The target is a YbjN domain-containing protein from Fodinicola.

Target sequence: MRVDPLEARPVTLGRVRQSLDRLGHGAQVDGARRLLIPGERATLWFTLSGGGPLDREPAMLSAHVVAHSHVPMSWEARALTAANEWNNTRRLLRCFVGAPSADLALPLTADMYVPLGPGVHDALLDELMESVAVSAQAWVDWLHDDAMLI

Starting minibinder: MRTEEEALARLKKLLLDKAEYMKEENRKAEEEYREAKREGRPPDYYEYYYWRYYYFYFFFFLFRLLF

A model of the two together, with the target as the first chain:
């Protein structure tokens, strides 16, 4: 593997947390495997799979956003149409309407997966984290202000 | 105070730089594989397939983001 002067390094949750801290996002550790960023209308979290010292698979970073509000089942068609519109016009996060809860309410989620392989330098990690945080906020704002689902 | 569009533009630039690095690593892995075969040495199958599959998946992520 080639090492450049800006030193690409393997991605770990520690590095993700440090990046989020540099960007001013308060991340909470939730167990051994994910970082949470609670927000007003949604919660963003990150998980990492692969890429560890004993793991031979490439590192995959996942980001997930869950809206705090659910939509009633009677709005299912509206929610699916909105998700389709978001997915056709935005590229980083994908919007999904989840399975109904026991109270017949539909969760709204968004996510992305990015393979980070042998590693990235801090500048790339920081821009990725900022892009995800900005996009997550844009997503929840869009659900509230434009799609009027929450 | 960046918009999503501004943030994605900065991210895309850095991802393109990473894609170029990975393209070169994939080329090196392929060349080493071929050289080992020509010299009758066992090739490093893990390194060869790792870079080919990783480059492939990363490029599809990048392609989706750009187009």
């Amino acid at each position: 593997m080639r090492v450049d002067p800006l030193e690409a390094r393997p991605v770990t949750l520690g590095r993700v947390r440090q990046s989020l801290d540099r960007l001013g996002h308060g991340a909470q550790v939730d167990g051994a495997r994910r970082l949470l960023i609670p927000g007003e209308r949604a919660t963003l979290w990150f998980t990492l799979s692969g890429g560890g010292p004993l793991d031979r698979e490439p590192a995959m970073l996942s980001a997930h956003v869950v809206a705090h509000s659910h939509v009633p089942m009677s709005w299912e068609a509206r929610a699916l149409t909105a998700a389709n519109e978001w997915n056709n016009t935005r590229r980083l996060l994908r919007c999904f309407v989840g399975a109904p809860s026991a109270d017949l309410a539909l969760p709204l989620t968004a996510d992305m997966y990015v393979p980070l392989g042998p590693g990235v330098h801090d500048a790339l990690l920081d821009e990725l984290m900022e892009s995800v945080a900005v996009s997550a906020q844009a997503w929840v704002d869009w659900l509230h202000d434009d799609a009027m689902l929450i | 105070m960046r918009t999503e569009e501004e943030a994605l533009a900065r991210l895309k630039k850095l991802l393109l730089d990473k894609a170029e690095y990975m393209k070169e690593e994939n080329r090196k892995a392929e060349e080493e594989y071929r050289e080992a075969k020509r010299e009758g040495r066992p090739p490093d199958y893990y390194e060869y397939y790792y870079w080919r599959y990783y480059y492939f998946y990363f490029f599809f992520f990048l392609f989706r983001l750009l187009f």

All structures and binding effects described here come from computation, not measurement.

## Variant 1: E4F

Once E4F is made, the binder is predicted to grip the target more loosely than the starting template does. Glu4, in the binder's first helix, forms a salt bridge with target Arg90 and a hydrogen bond to Ser135. Phenylalanine can make neither, which may explain the loss, although the variant cannot be placed reliably on the target.

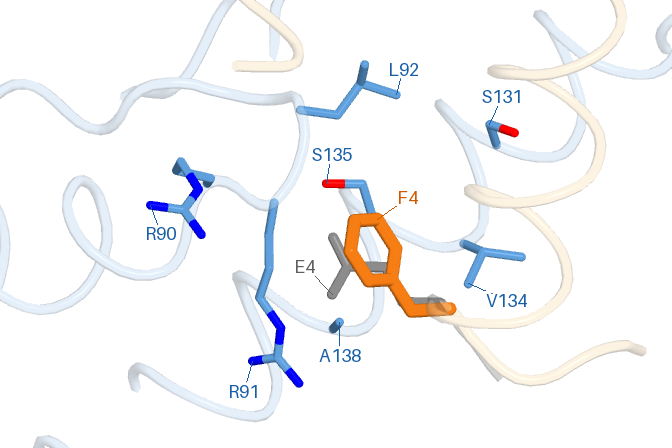
E4F near target Arg90 and Ser135, with the old side chain gray, the new one orange and target residues blue. Dashes in these pictures mark polar contacts in a single prediction; the discussion ignores those that don't recur across predictions.

## Variant 2: R2A

Our model suggests that R2A hardly affects recognition of the target. Arg2, in the binder's opening loop, pairs with target Glu127 and Glu130, whereas alanine only grazes the surface. Binder Arg10 picks up a salt bridge to Glu130, perhaps compensating. The template stays.

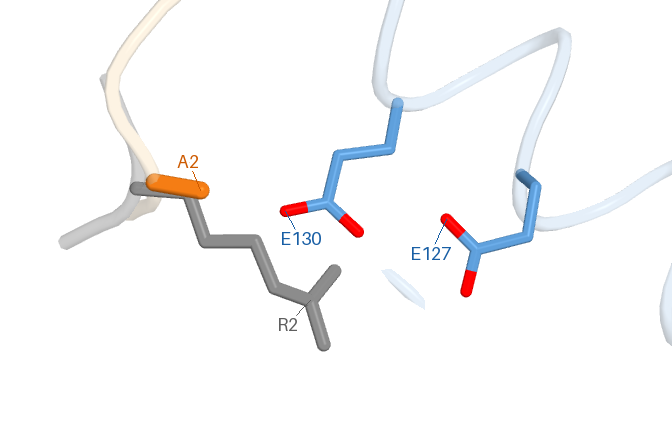
R2A beside target Glu127 and Glu130.

## Variant 3: E25L

In the E25L variant, predicted binding is about as strong as in the template. The first-helix glutamate only brushes target Arg2. Leucine rests against target Pro118, as does binder Met22 now, but the added nonpolar contact brings no clear benefit and is not kept.

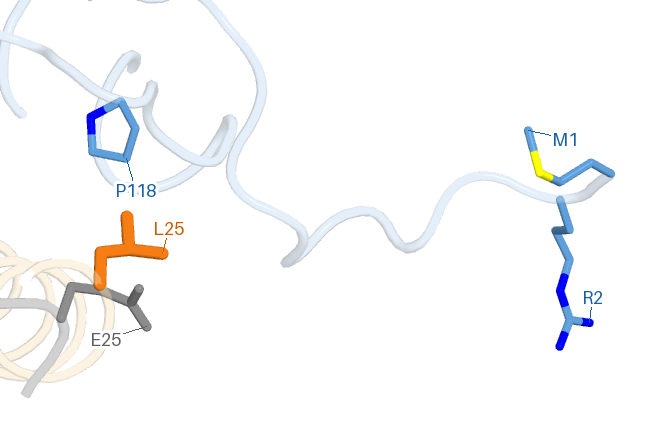
E25L with target Met1, Arg2 and Pro118.

## Variant 4: Y54L

Taken alone, the Y54L variant is expected to bind about as tightly as the template, which stays. Tyr54, in the second helix, lies against target Pro58, Pro115, Gly117 and Pro118. Leucine retains only Pro58 and Gly117, so the aromatic ring appears dispensable.

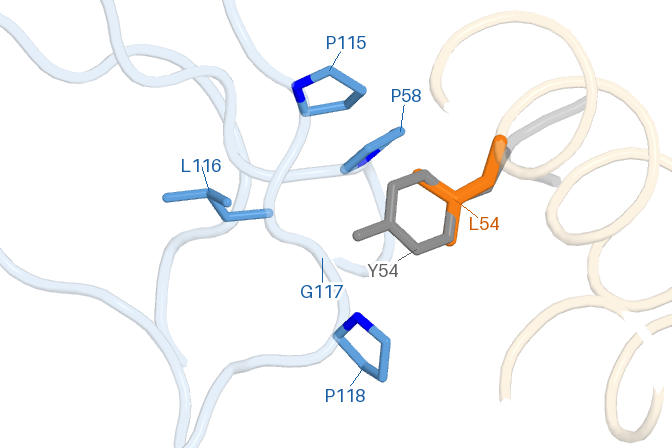
Y54L among target Pro58, Pro115, Gly117 and Pro118.

## Variant 5: L14M/F58I/L65E

Predicted affinity after L14M/F58I/L65E: greatly reduced. In the template, Leu14 touches target Leu124 and Glu127, Phe58 meets Pro115, and Leu65 lies against Arg91 and Leu92. No dependable complex emerges for the variant. A charge beside target Leu92 could be costly, but the mutations cannot be judged separately.

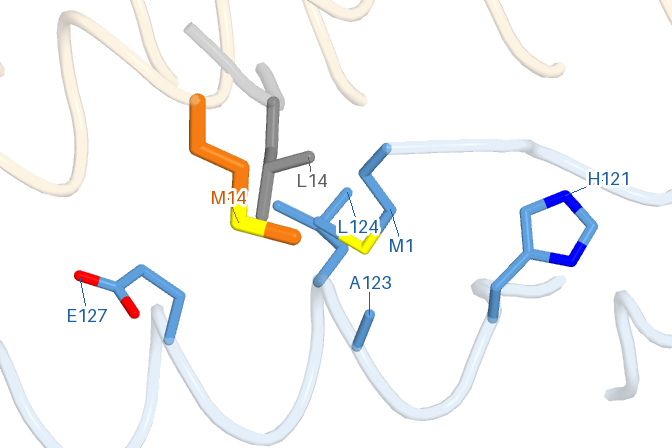
L14M near target Leu124 and Glu127.

## Variant 6: K18R/L65V

With K18R/L65V made, the binder should, by prediction, hold the target about as tightly as the template does. In the first helix, Arg18 keeps the lysine's hydrogen bond to the target Gly119 backbone and its contact with Leu124, but leaves Val120. The shorter Val65 scarcely reaches target Arg91 and Leu92. Opposing effects could be cancelling, and neither mutation is kept.

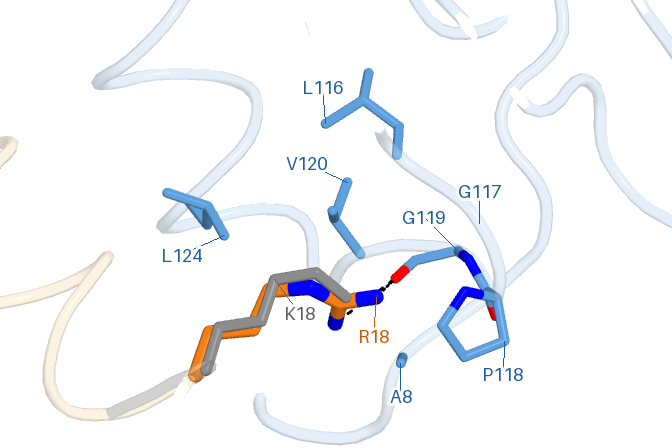
K18R beside target Gly119, Val120 and Leu124.

## Variant 7: R2K/A7G/R64E

The model suggests that R2K/A7G/R64E hinders recognition. Lys2 loses the salt bridges to target Glu127 and Glu130, and Gly7 gives up alanine's packing and backbone hydrogen bond with Ser131. Glu64 removes a like-charge approach to target Arg94, but also the packing there and a hydrogen bond to the Arg91 backbone. Since R2A was tolerated, positions 7 and 64 are likelier causes; glycine also tends to destabilize helices.

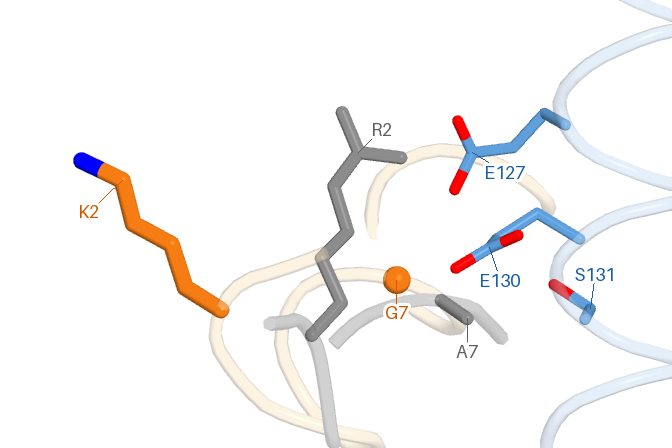
A7G and R2K near target Glu127, Glu130 and Ser131.

## Variant 8: Y54S/L66M

In the Y54S/L66M variant, the computed bond with the target is stronger, and this becomes the template. Serine sheds most of the tyrosine's contacts, while position 66 makes no lasting contact before or after. Binder Met22 now meets target Pro118 and binder Tyr53 meets Pro53, though some packing elsewhere is lost. A smaller residue 54 may let the helices settle differently, but neither mutation is tested alone.

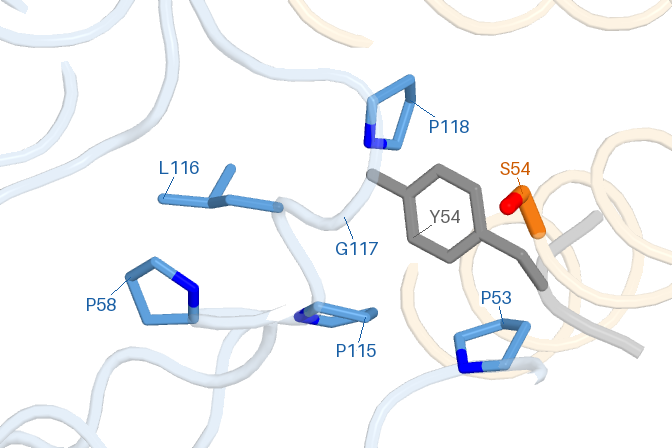
Y54S near target Pro53, Pro58, Pro115 and Pro118.

## Variant 9: F58N

On its own, F58N is predicted to bind less tightly than the template. Both phenylalanine and asparagine only skim target Pro115, yet binder Lys18 and Tyr50 lose hydrogen bonds to the target backbone at Gly119 and Gly117, respectively. The ring may help position its neighbors, so Phe58 stays.

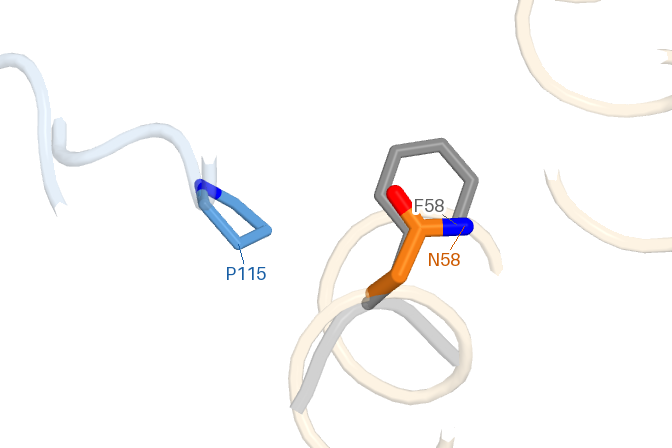
F58N beside target Pro115.

## Variant 10: L11D/Y49F

Modelled affinity after L11D/Y49F: sharply reduced, with no trustworthy bound arrangement. In the template, Leu11 nestles against target Glu127, Leu128 and Ser131, while Tyr49 only grazes target Leu54. Burying aspartate beside a leucine and another acid is the likelier cause, though it is not isolated.

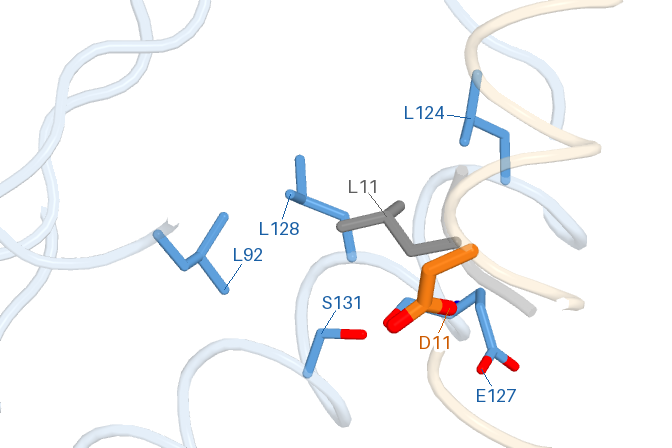
L11D, overlaid on the earlier design's pose, among target Leu92, Glu127, Leu128 and Ser131.

## Variant 11: K18R

Once K18R is made, the predicted grip on the target is tighter than the template's. Arginine preserves the hydrogen bond to the target Gly119 backbone and the Leu124 contact, and its greater reach adds packing on Leu116. Binder Leu8 also regains target Leu92. K18R is carried forward; in variant 6, L65V or the different template may have masked its benefit.

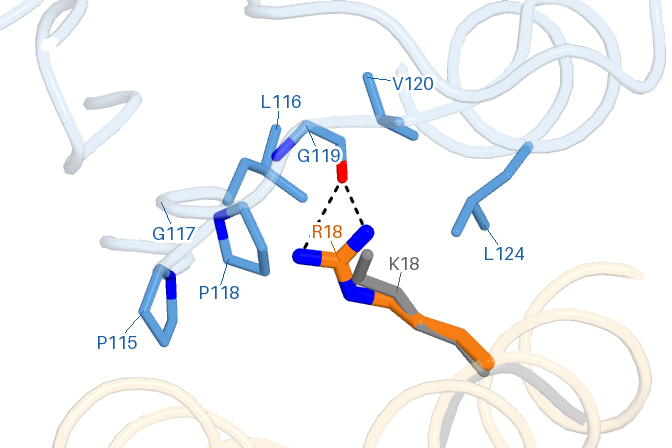
K18R beside target Leu116, Gly119 and Leu124.

## Variant 12: L8Y/L14A/R18F

Our model indicates that L8Y/L14A/R18F impairs recognition. Tyr8 trades target Leu92 for Arg91, while Ala14 still touches Leu124 and Glu127. Phe18 lies against target Ala8, Val120, His121 and Leu124, but loses Leu116 and cannot donate the hydrogen bond to Gly119. That polar loss plausibly contributes, though the other mutations may share responsibility.

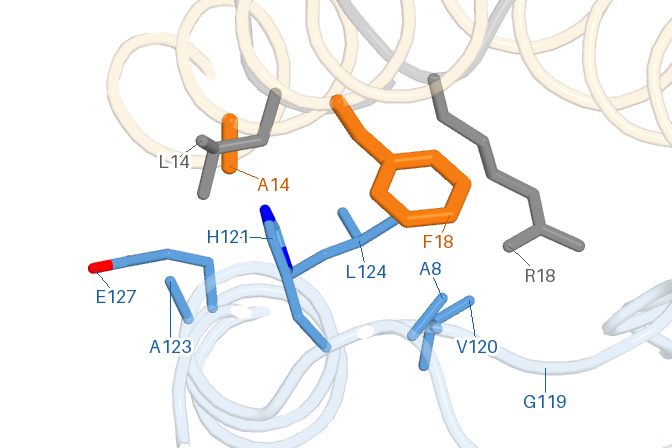
R18F and L14A near target Gly119, Val120, His121, Leu124 and Glu127.

## Variant 13: F58N

In the F58N variant of the Arg18 template, predicted binding is weaker. Contact with target Pro115 is again marginal for either residue, and binder Leu11 loses its packing on target Ser131. These contacts do little to explain the decline.

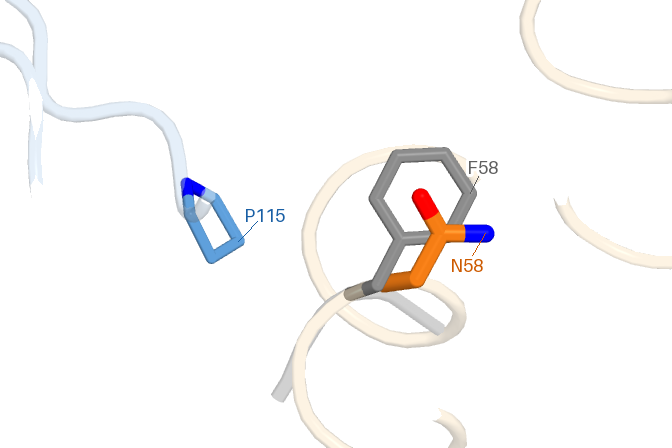
F58N next to target Pro115.

## Variant 14: D17E/R34E

The D17E/R34E variant may well bind as tightly as the template, according to the prediction. Neither first-helix position holds a lasting target contact before or after, which probably explains why even a charge reversal is tolerated. Binder Glu4 gains contact with target Val134, but the template stays.

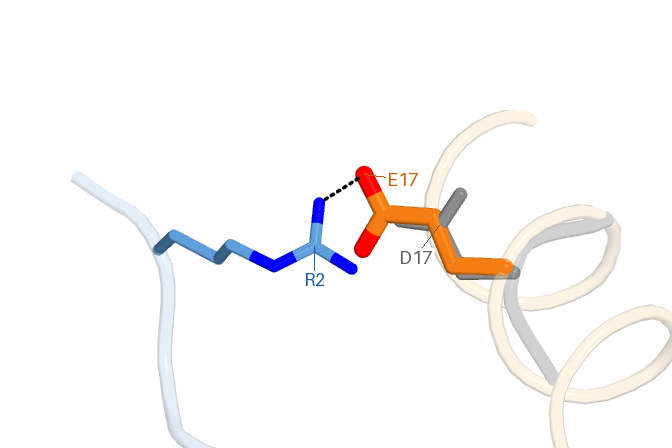
D17E with target Arg2.

## Variant 15: A7V/L16K/F56L

Predicted affinity after A7V/L16K/F56L: improved, and this becomes the template. Val7 keeps alanine's packing and backbone hydrogen bond with target Ser131, and its branched side chain also reaches Glu130 and Val134. Binder Leu11 gains target Leu92, while binder Glu4 loses Ser135. Positions 16 and 56 stay clear of the target, so fuller packing at 7 is the simplest explanation, though it is not tested separately.

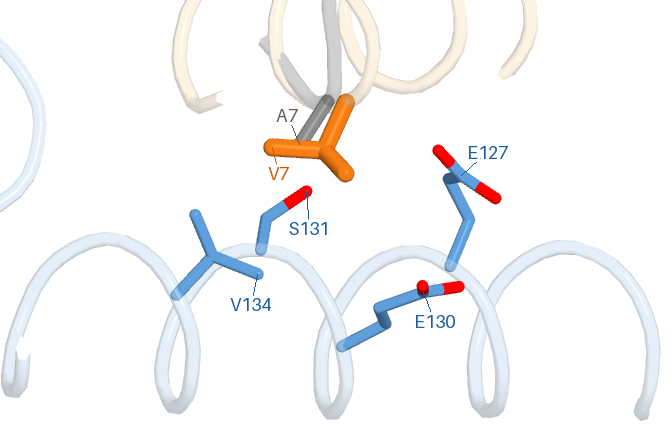
A7V against target Glu130, Ser131 and Val134.

## Variant 16: M22L

After M22L, the binder is expected to grip the target about as tightly as the template does. Met22, in the first helix, only brushes target Gly117 and Pro118, whereas leucine sits against Pro118. As with E25L, more contact with this proline brings no evident gain, and Met22 stays.

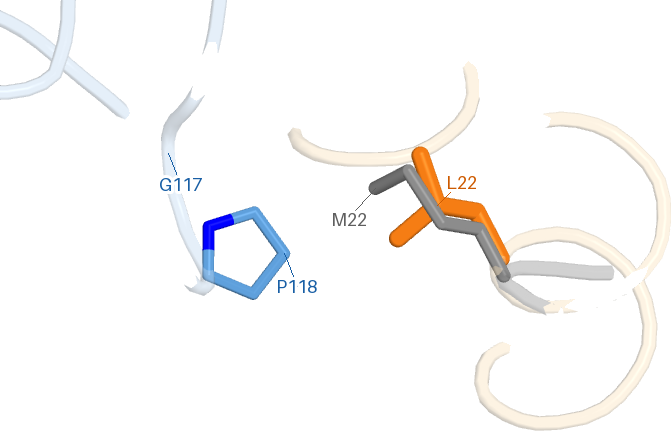
M22L near target Gly117 and Pro118.

## Variant 17: F58N

The model suggests that F58N hinders recognition in the Val7 template. Residue 58 remains at the fringe of target Pro115. Some contacts appear elsewhere, but binder Leu11 loses target Leu92, binder Arg18 loses a hydrogen bond to Leu116, and binder Arg64 leaves Arg94. The recurring penalty hints at a structural role, since asparagine is polar and suits helices poorly.

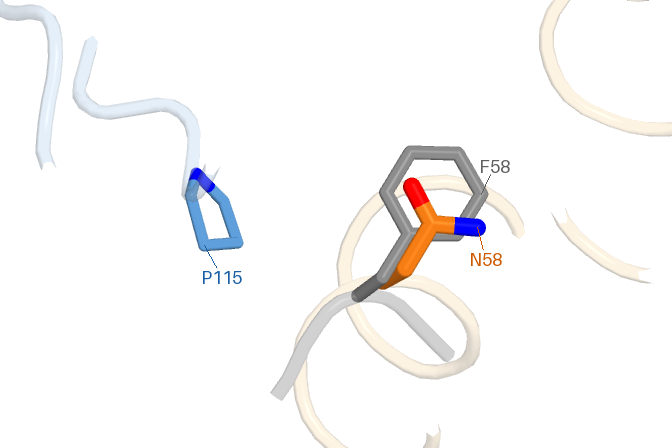
F58N alongside target Pro115.

## Variant 18: R18K

In the R18K variant, the modelled bond with the target is weaker than in the template. Arg18 now donates hydrogen bonds to the backbone of target Leu116, Gly117 and Gly119, and packs against Leu116 and Leu124. Lysine retains only Gly119 and Leu124. Arginine's broad guanidinium group seems better able to span this loop's carbonyls, and it stays.

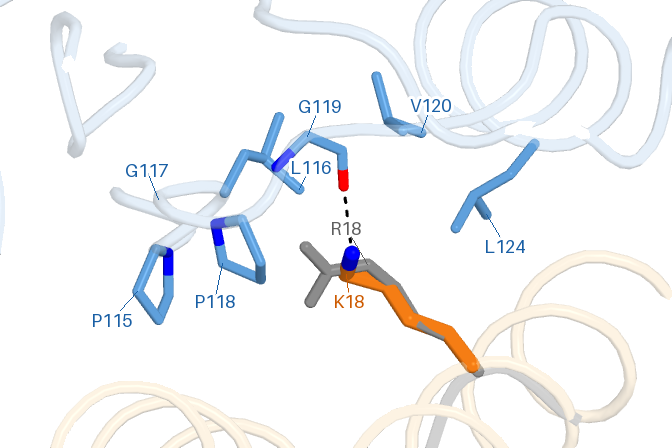
R18K beside target Leu116, Gly117, Gly119 and Leu124.

## Variant 19: R18I

Taken alone, R18I is predicted to bind far less tightly than the template, and its position on the target is uncertain. Isoleucine is short, branched and has no side-chain donor, so it presumably cannot replace arginine's hydrogen bonds to the target loop from Leu116 to Gly119.

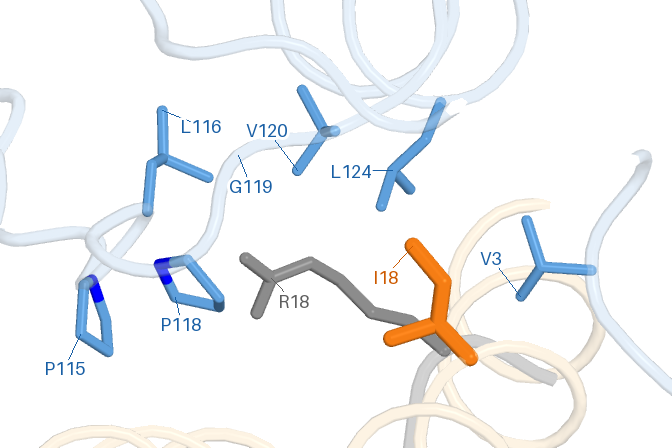
R18I near target Leu116, Gly119 and Leu124.

## The resulting design

The best design is variant 15, carrying A7V, L16K, K18R, Y54S, F56L and L66M. It is predicted to bind far better than the starting binder, with a confidently modelled interface.

Final sequence: MRTEEEVLARLKKLLKDRAEYMKEENRKAEEEYREAKREGRPPDYYEYYYWRYSYLYFFFFLFRLMF

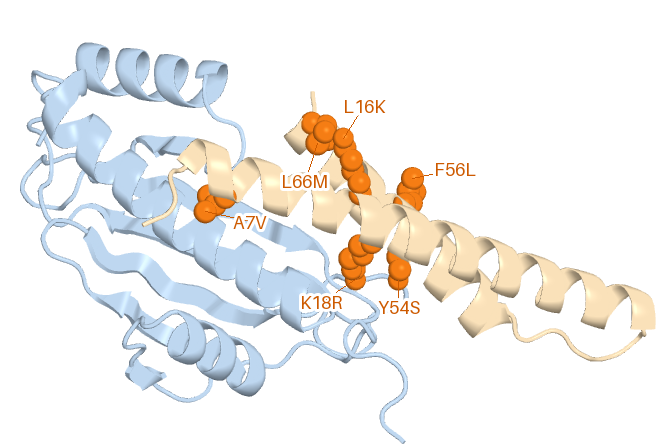
The final complex, with the target pale blue, the binder pale orange and side chains that differ from the start as orange spheres.

## What the target wants

The predictions favor a first helix that lays nonpolar side chains along the target helix from Leu124 to Val134: valine at binder position 7 and leucines at 11, 14 and 15, with Leu8 and Leu11 reaching target Leu92. Polar anchors flank this strip. The clearest preference is for arginine at 18, bonding to the target backbone at Leu116, Gly117 and Gly119; lysine is second best. Glutamate at 4 pairs with target Arg90. Binder Arg2 and Arg10 meet the acidic patch at target Glu127 and Glu130, though Arg2 appears dispensable.

On the second helix, binder Tyr50, Trp51, Tyr53, Tyr57 and Phe61 cover target Pro53, Pro115 and Pro118, and binder Leu65 rests on Arg91 and Leu92. Phenylalanine is favored over asparagine at 58 despite little direct contact, while 54 can be small.

The predictions argue against nonpolar residues at 18 and phenylalanine at 4. Less certainly, because they come with other mutations, they disfavor glycine at 7 and acidic residues at 11, 64 or 65. Extra packing on target Pro118 from position 22 or 25 offers no clear gain.